# Antibody variants against a DUF7661 domain-containing protein

The target was a DUF7661 domain-containing protein from Oxalobacteraceae: MNTLRFKVFGRLVAISGKPGAWQAFYPGSDGTRRPAGFVIPADITEDGLAEYLADLFHEDATPRRNTVELLVSGGRTS

The starting antibody Fv, with its heavy (HC) and light (LC) chains each numbered sequentially: VH: QITLKESGPTLVKPTQTLTLTCTFSGFSEPPDPIQASWIRQPPGKALEWLALILVRFYSRNNPSLKSRLTVTKDTSKNQVVLTMTNMDPVDTATYYCARIGYGYSFDYWGQGTLVTVSS VL: DIQMTQSPSSLSTSVGDRVTITCRASQGISSFLAWYQQKPGKAPKLLIYEASSLQSGVASRFSGSGSGTDFTFTISSLQPEDVATYFCQQGYSSSRTFGQGTKLEIK

Folding the sequences together gives this model.
């Protein structure tokens, strides 16, 4: 199962699964994760996830943190 | 601890537009984004799903009512708003808002508001 | 639209009995099936989500099973406070639908 990690206006969100079976989590600093209390519709493709998250969390955007970034494998951001 | 409350008129005349507001409160930390659905129940009848909104660009209406329904979300006010045009006495029902949870279940419901459509 | 058909439409049984209610979807819905309890004058209360997962704060005598098109809801030992109408609901398609309900009464 593939896990995609996003930095959503500074907040880390992990999405696992595939179209039709997306699950979202908030990663913890200790390696744990909390299931997120939002849903992703089945017809959102992998390419559409960043735009979906951008709209979902749009009130979190600030002038300094105004992007949704897919994090690459092994990459660290902040 | 999350709670939902419906507000709006309880009496509407035929042909008028109904506007209902669902207000969310009691969020946990960190708060999850608001995703909501509207459901109605005519007296003594089954539940009928009306509409949902997940994000501003992703909403869905019951196809049997789709031209009459608009659902919008104001995240800054923690509100979801339903607008239903051309009300008719057959639209008399208790209107609920509900939070969308896993599997598109409705895990928290407001208490409901009875809307009566009559002259 | 996906039609949800509940069986039976009403049921009368005794305290302590095992209660089984079924729900059939007109097409496959994977495990996107929820069960609700509704008492007169009250909003529905979610009992089971994703076919078999118990909602927080719900008594363990309630359970659900199934996937695809055929789903079962069970009360292992009926209690007096379980008198209510029970609904299933599919969350698979964007056009959500509910079953017509099963009215549960005590003899």
């Amino acid at each position: 199962m593939n896990t995609l990690r996003f930095k959503v206006f500074g907040r880390l969100v992990a999405i696992s699964g595939k179209p039709g079976a997306w699950q979202a989590f908030y990663p913890g600093s200790d390696g744990t994760r909390r299931p997120a209390g939002f849903v992703i519709p089945a017809d959102i493709t992998e390419d559409g996830l960043a735009e979906y998250l951008a709209d979902l969390f749009h009130e979190d955007a600030t002038p300094r943190r105004n992007t949704v970034e897919l994090l690459v494998s092994g990459g660290r951001t902040s | 601890q999350i709670t939902l409350k419906e507000s709006g008129p309880t009496l509407v005349k035929p042909t008028q537009t109904l506007t209902l507001t669902c207000t969310f409160s009691g969020f946990s930390e960190p708060p999850d984004p608001i995703q909501a659905s509207w459901i109605r129940q005519p007296p003594g009848k089954a539940l009928e799903w009306l509409a949902l909104i997940l994000v501003r660009f992703y909403s869905r209406n019951n196809p049997s009512l789709k031209s009459r329904l608009t659902v919008t979300k104001d995240t800054s006010k923690n509100q979801v708003v339903l607008t239903m045009t051309n009300m008719d006495p057959v639209d008399t029902a208790t209107y609920y808002c509900a939070r969308i949870g896993y599997g598109y279940s409705f895990d928290y419901w407001g208490q409901g508001t009875l809307v009566t459509v009559s002259s | 639209d996906i039609q949800m058909t509940q069986s039976p439409s009403s049921l009368s049984t005794s305290v302590g009995d095992r209660v089984t209610i079924t729900c059939r979807a007109s097409q496959g819905i994977s495990s996107f099936l929820a069960w609700y309890q509704q008492k007169p004058g009250k909003a529905p209360k979610l009992l089971i989500y994703e076919a078999s997962s118990l909602q927080s704060g719900v008594a363990s005598r309630f359970s659900g099973s199934g996937s695809g098109t055929d789903f079962t809801f069970t009360i292992s030992s009926l209690q007096p406070e379980d008198v209510a109408t029970y609904f299933c609901q599919q969350g698979y398609s964007s056009s959500r639908t509910f079953g017509q309900g099963t009215k549960l009464e005590i003899k």

All structures and binding outcomes described here were predicted computationally, and none was measured.

## 1. HC P30N

With HC P30N in CDR-H1, predicted binding was stronger. The proline's backbone had hydrogen-bonded to target R34, whereas the asparagine only grazed that residue, so the contacts did not explain the gain. Removing the proline ring may have let the loop relax. This variant became the baseline.

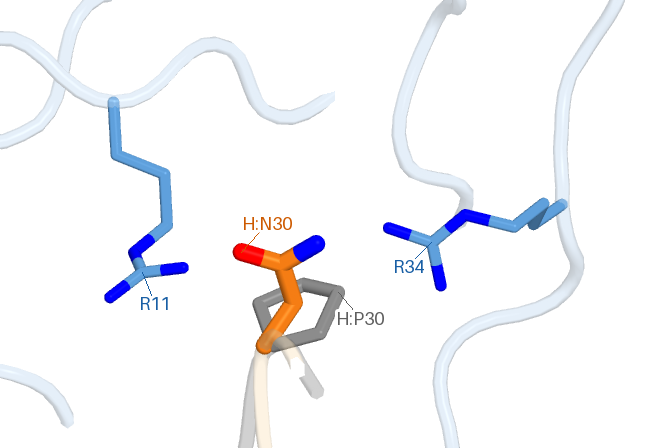
HC P30N beside target R11 and R34, with the old side chain in gray, the new one in orange and target residues in blue. Throughout, dashed lines are the polar contacts of just the one model drawn; the text counts only contacts that most of the models share.

## 2. HC F57T

The CDR-H2 swap HC F57T was predicted to be severely damaging. Phenylalanine had lain against target E51, Y52 and D55, while threonine reached only D55, through backbone and side-chain hydrogen bonds. On this baseline, those bonds apparently could not replace the ring's broad contact, and phenylalanine was retained.

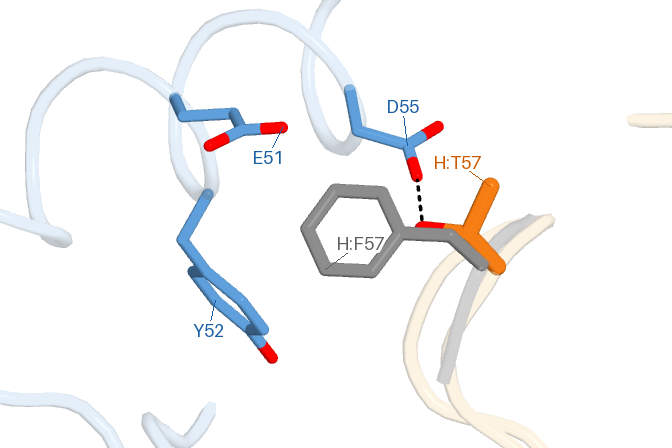
HC F57T with target E51, Y52 and D55.

## 3. HC R56E

Reversing a CDR-H2 charge with HC R56E made the modelled interaction weaker. Arginine had touched target D55 and H58, forming a salt bridge and a backbone hydrogen bond with D55. Glutamate held no lasting contact, plausibly because the aspartate repelled it. New hydrogen bonds from the HC P31 backbone to target R11 and from HC Y102 to the target A36 backbone did not compensate, and the swap was dropped.

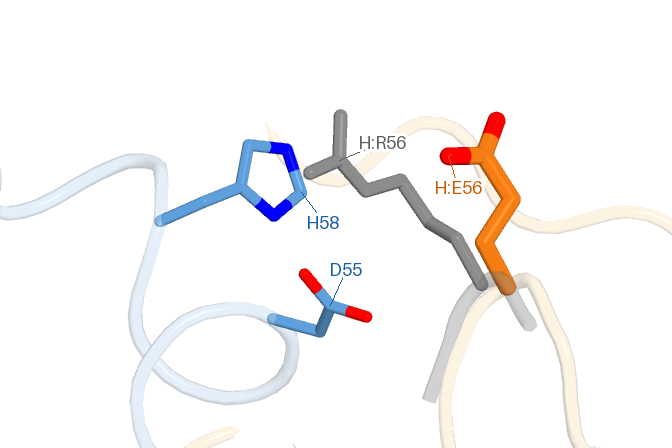
HC R56E with target D55 and H58.

## 4. HC Y58W

HC Y58W, also in CDR-H2, had a strongly negative predicted effect. Tyrosine had rested on target P41 and D43 and hydrogen-bonded to D43. Tryptophan is bulkier and lacks the hydroxyl, and either difference could have mattered, but the variant could not be placed reliably on the target. The baseline stood.

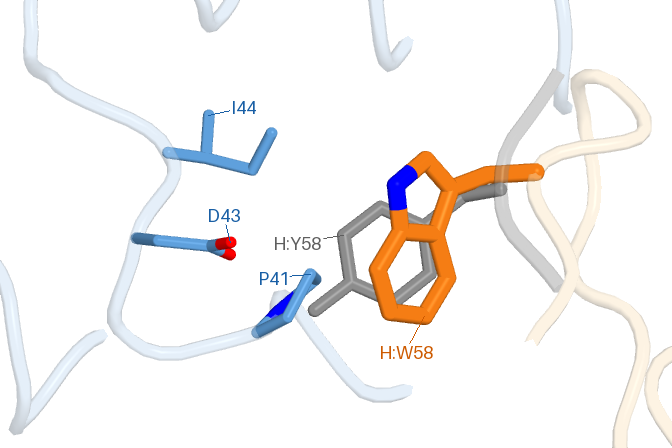
HC Y58W laid onto the earlier design's pose, with target P41, D43 and I44.

## 5. HC L54G

Predicted binding was far weaker after HC L54G in CDR-H2. Leucine had made hydrophobic contact with target V39 and P41. Glycine probably left these residues uncovered and loosened the loop, although the resulting complex was too uncertain to confirm this. Leucine stayed.

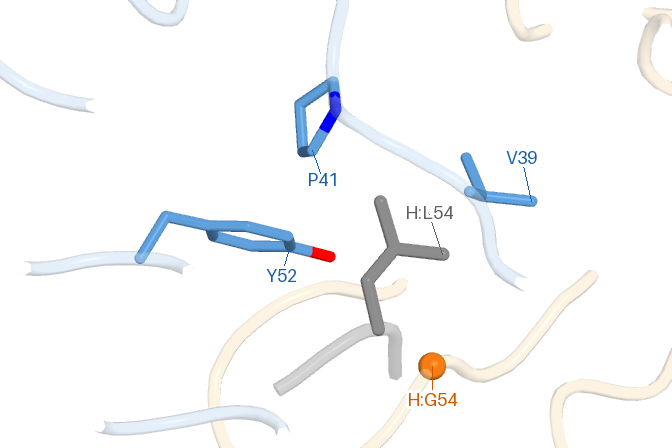
HC L54G with target V39, P41 and Y52.

## 6. HC Q35Y

When HC Q35Y was introduced into CDR-H1, the modelled interaction got much weaker. Glutamine had sat against target F38 and L56 while hydrogen-bonding to target Y52 and the V39 backbone. The antibody now adopted a different pose, with tyrosine against target D55 and H58 and hydrogen-bonded to D55. The ring probably did not fit the glutamine's site, and it was not kept.

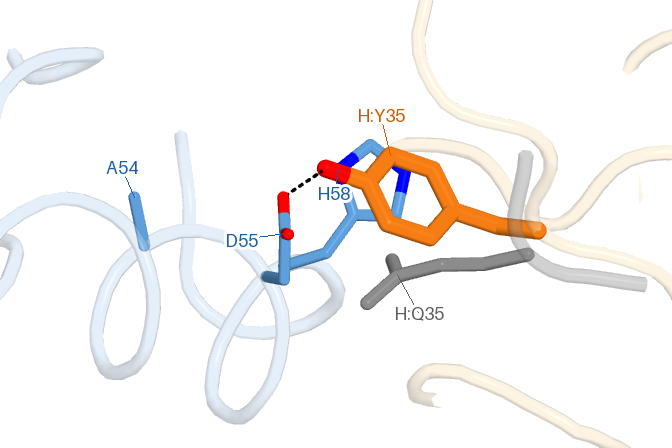
HC Q35Y with target A54, D55 and H58, the old binder laid onto the new pose.

## 7. LC R96K

The conservative CDR-L3 swap LC R96K was predicted to be advantageous. Neither side chain engaged the target consistently, but HC L54 gained a contact with target Y52. The benefit was therefore probably indirect, perhaps because the smaller cationic group let neighbouring loops settle differently. LC R96K joined HC P30N in the baseline.

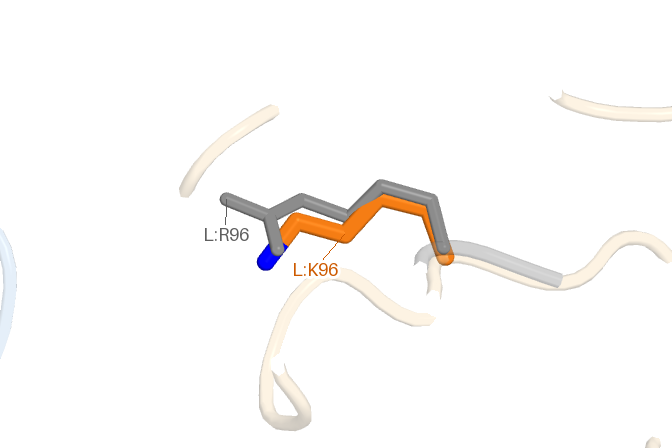
LC R96K, with no target residue close enough to be drawn.

## 8. HC V55T

HC V55T in CDR-H2 made predicted binding stronger. Threonine, which has nearly the shape of valine, met the same target residues: Y52, D55 and L56. Three packing contacts disappeared elsewhere, those of HC L54 with target Y52, HC R56 with target D55 and HC F57 with target E51. The contacts thus gave no clear reason for the gain, though a hydroxyl may suit this partly polar site. The swap was carried forward.

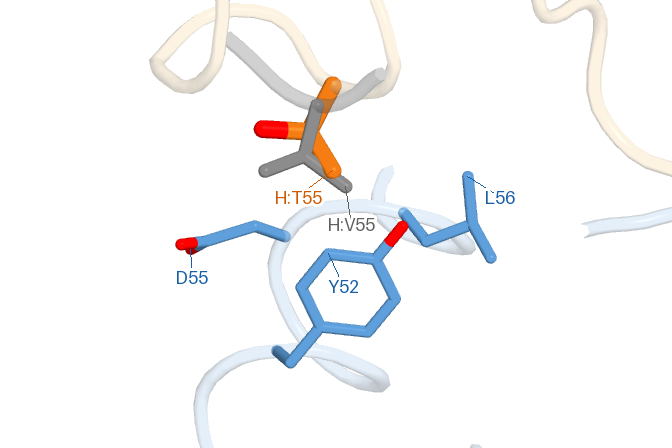
HC V55T with target Y52, D55 and L56.

## 9. HC T55L

At the same position, the predicted effect of HC T55L was sharply negative. Threonine had fitted against target Y52, D55 and L56, but leucine yielded no dependable binding geometry. Since both valine and threonine had been accommodated, the site appeared to need a compact, β-branched side chain more than a hydrophobic one. Threonine remained.

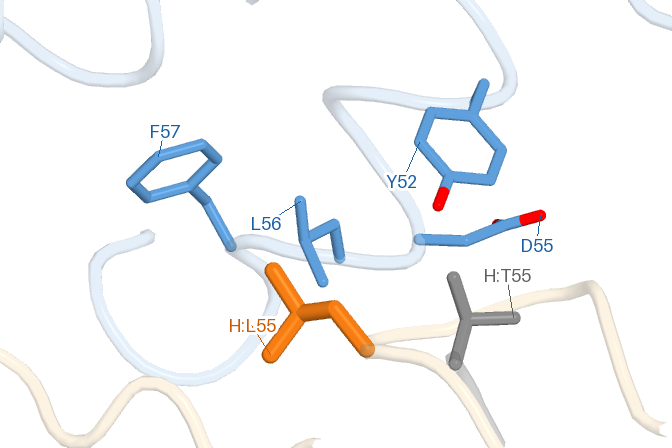
HC T55L laid onto the earlier design's pose, with target Y52, D55, L56 and F57.

## 10. HC P33M

This step placed HC P33M in CDR-H1, and the modelled interaction became far weaker. Methionine kept proline's contacts with target L56 and F57 and added target F38. However, the adjacent HC D32 lost its packing and hydrogen bond with target Y26, as well as its hydrogen bond to the target G37 backbone. Proline, which was retained, probably shaped the loop so that the aspartate could reach these partners.

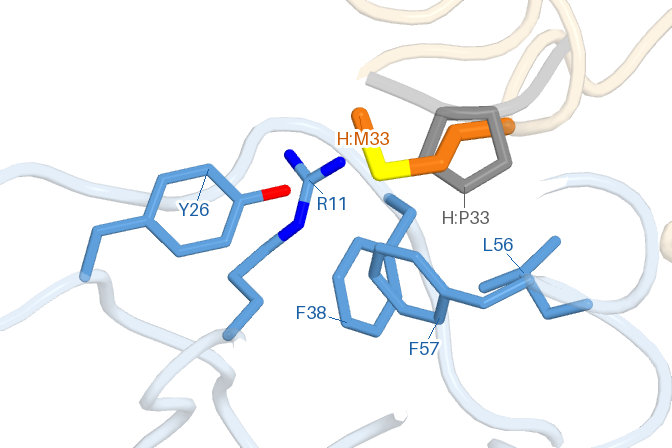
HC P33M with target R11, Y26, F38, L56 and F57.

## 11. HC G101Y

In CDR-H3, HC G101Y was predicted to be highly damaging. Glycine had only brushed target V39; tyrosine found no stable partner, and the antibody shifted on the target. The position may have lacked room for a ring or needed glycine's backbone freedom. The baseline was unchanged.

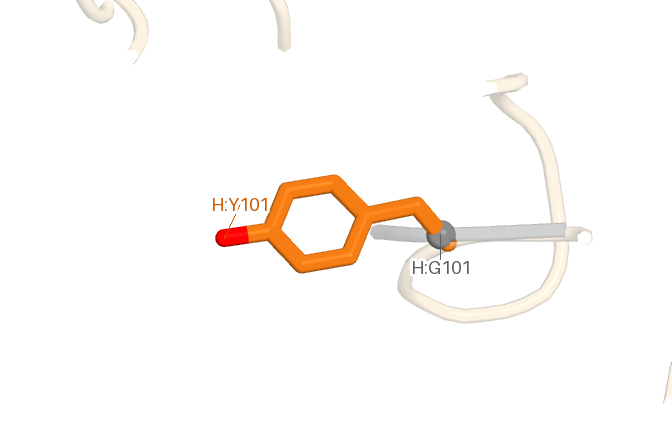
HC G101Y, the old binder laid onto the new pose, with no target residue close enough to be drawn.

## 12. HC Q35R

HC Q35R in CDR-H1 left predicted binding much weaker. Arginine lay against target G37 and F38 and hydrogen-bonded to the G37 backbone, but gave up glutamine's contact with target L56 and its bonds to target V39 and Y52. Together with the tyrosine result, this suggested that the site suited a modestly sized amide able both to donate and to accept hydrogen bonds. Glutamine was kept.

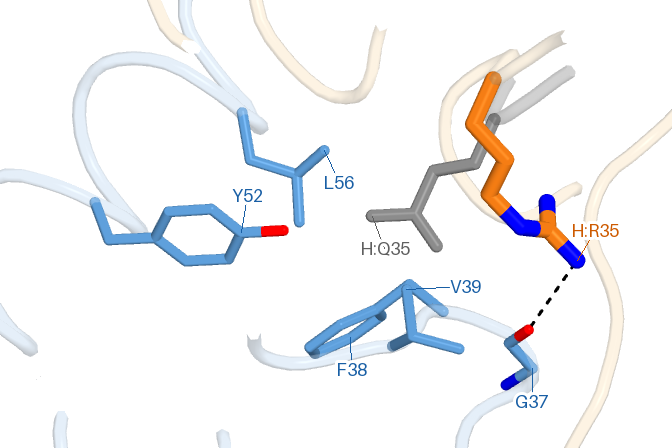
HC Q35R with target G37, F38, V39, Y52 and L56.

## 13. HC G101K

A large negative effect was predicted for HC G101K in CDR-H3. Glycine had made only glancing contact with target V39, yet with lysine the complex could not be modelled reliably. A flexible, charged side chain had now fared poorly as well as an aromatic one, pointing to limited space or backbone geometry as the likely cause. Glycine stayed in the baseline.

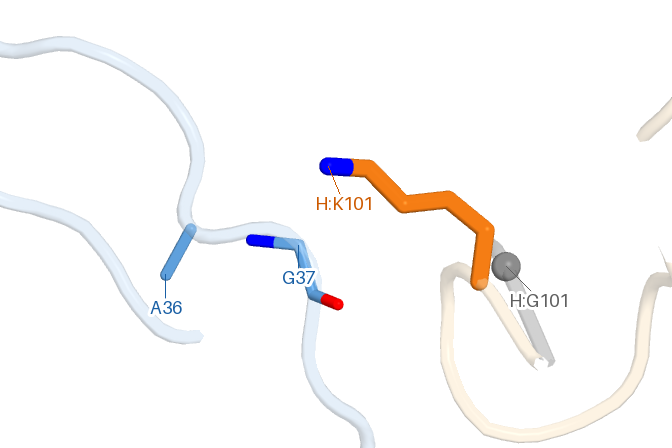
HC G101K laid onto the earlier design's pose, with target A36 and G37.

## 14. HC Y102T

The neighbouring CDR-H3 swap HC Y102T was predicted to be tolerated, with little change either way. Tyrosine had leaned on target P35, whereas threonine made no persistent contact, so that packing seemed to contribute little. Offering no advantage, the swap was not adopted.

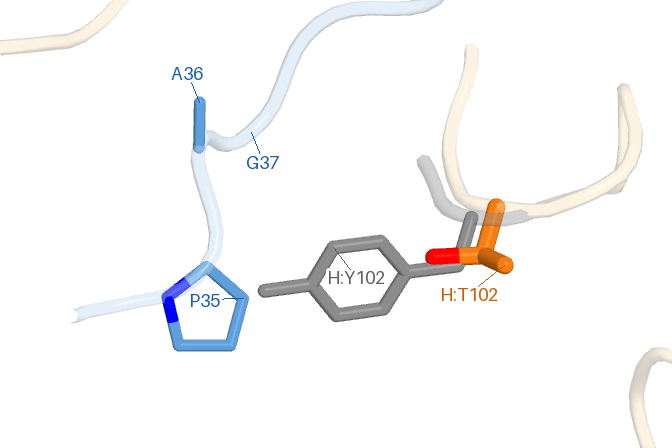
HC Y102T with target P35, A36 and G37.

## 15. HC F57T

Repeated on the current baseline, HC F57T left predicted binding about the same. Threonine again formed backbone and side-chain hydrogen bonds with target D55. In step 2 the phenylalanine had also covered target E51 and Y52, but with LC R96K and HC V55T present it touched only D55, so there was probably less to lose. The baseline kept phenylalanine.

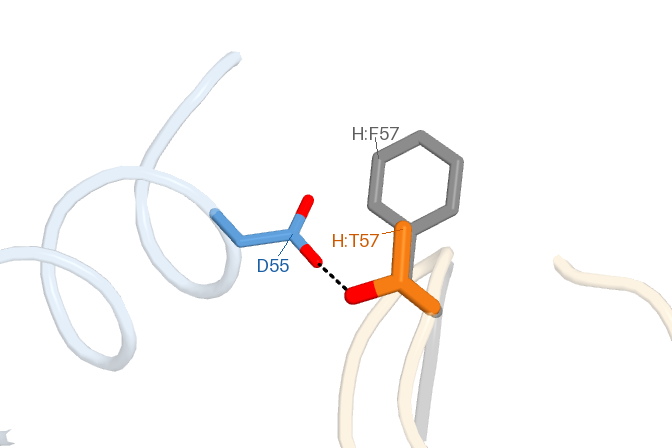
HC F57T with target D55.

## The resulting design and the target's preferences

The best design combined HC P30N/V55T with LC R96K, and its predicted binding was far stronger than that of the starting antibody.

Its sequence was: VH: QITLKESGPTLVKPTQTLTLTCTFSGFSENPDPIQASWIRQPPGKALEWLALILTRFYSRNNPSLKSRLTVTKDTSKNQVVLTMTNMDPVDTATYYCARIGYGYSFDYWGQGTLVTVSS VL: DIQMTQSPSSLSTSVGDRVTITCRASQGISSFLAWYQQKPGKAPKLLIYEASSLQSGVASRFSGSGSGTDFTFTISSLQPEDVATYFCQQGYSSSKTFGQGTKLEIK

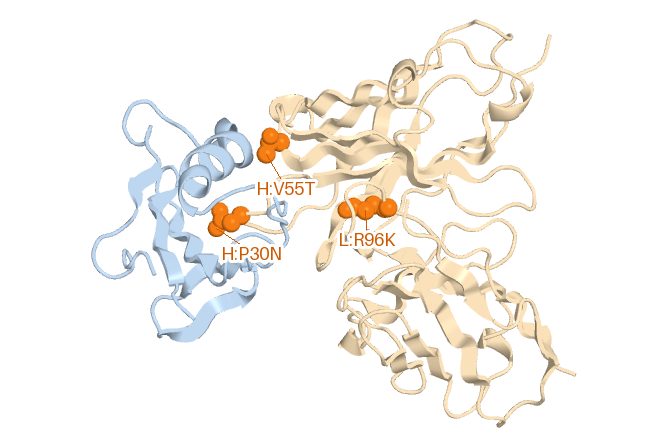
The whole final complex, with the target in pale blue, the binder in pale orange and the side chains that differ from the start as orange spheres.

The heavy chain carried this confidently modelled interface. In CDR-H1, the predictions favored glutamine at HC 35, hydrogen-bonded to target Y52 and the V39 backbone, and proline at HC 33, which met target L56 and F57 and probably positioned HC D32 against target Y26 and G37.

In CDR-H2, they favored a hydrophobic leucine at HC 54 over target V39 and P41, a compact threonine at HC 55 against target Y52, D55 and L56, and tyrosine at HC 58 beside target P41 and D43. Other contacts were present but untested: HC R60 formed a salt bridge with target D43, HC I100 and Y104 covered target V39, and framework residue HC T75 hydrogen-bonded to target H58 and E59.

Asparagine at HC 30, lysine at LC 96 and glycine at HC 101 were preferred despite little or no direct contact. Threonine was tolerated at HC 102, and at HC 57 only where the ring's contacts had already narrowed. The predictions argued against an acidic residue at HC 56 near target D55, against removing the side chain at HC 54, and against the larger side chains tried at HC 33, 35, 55, 58 and 101.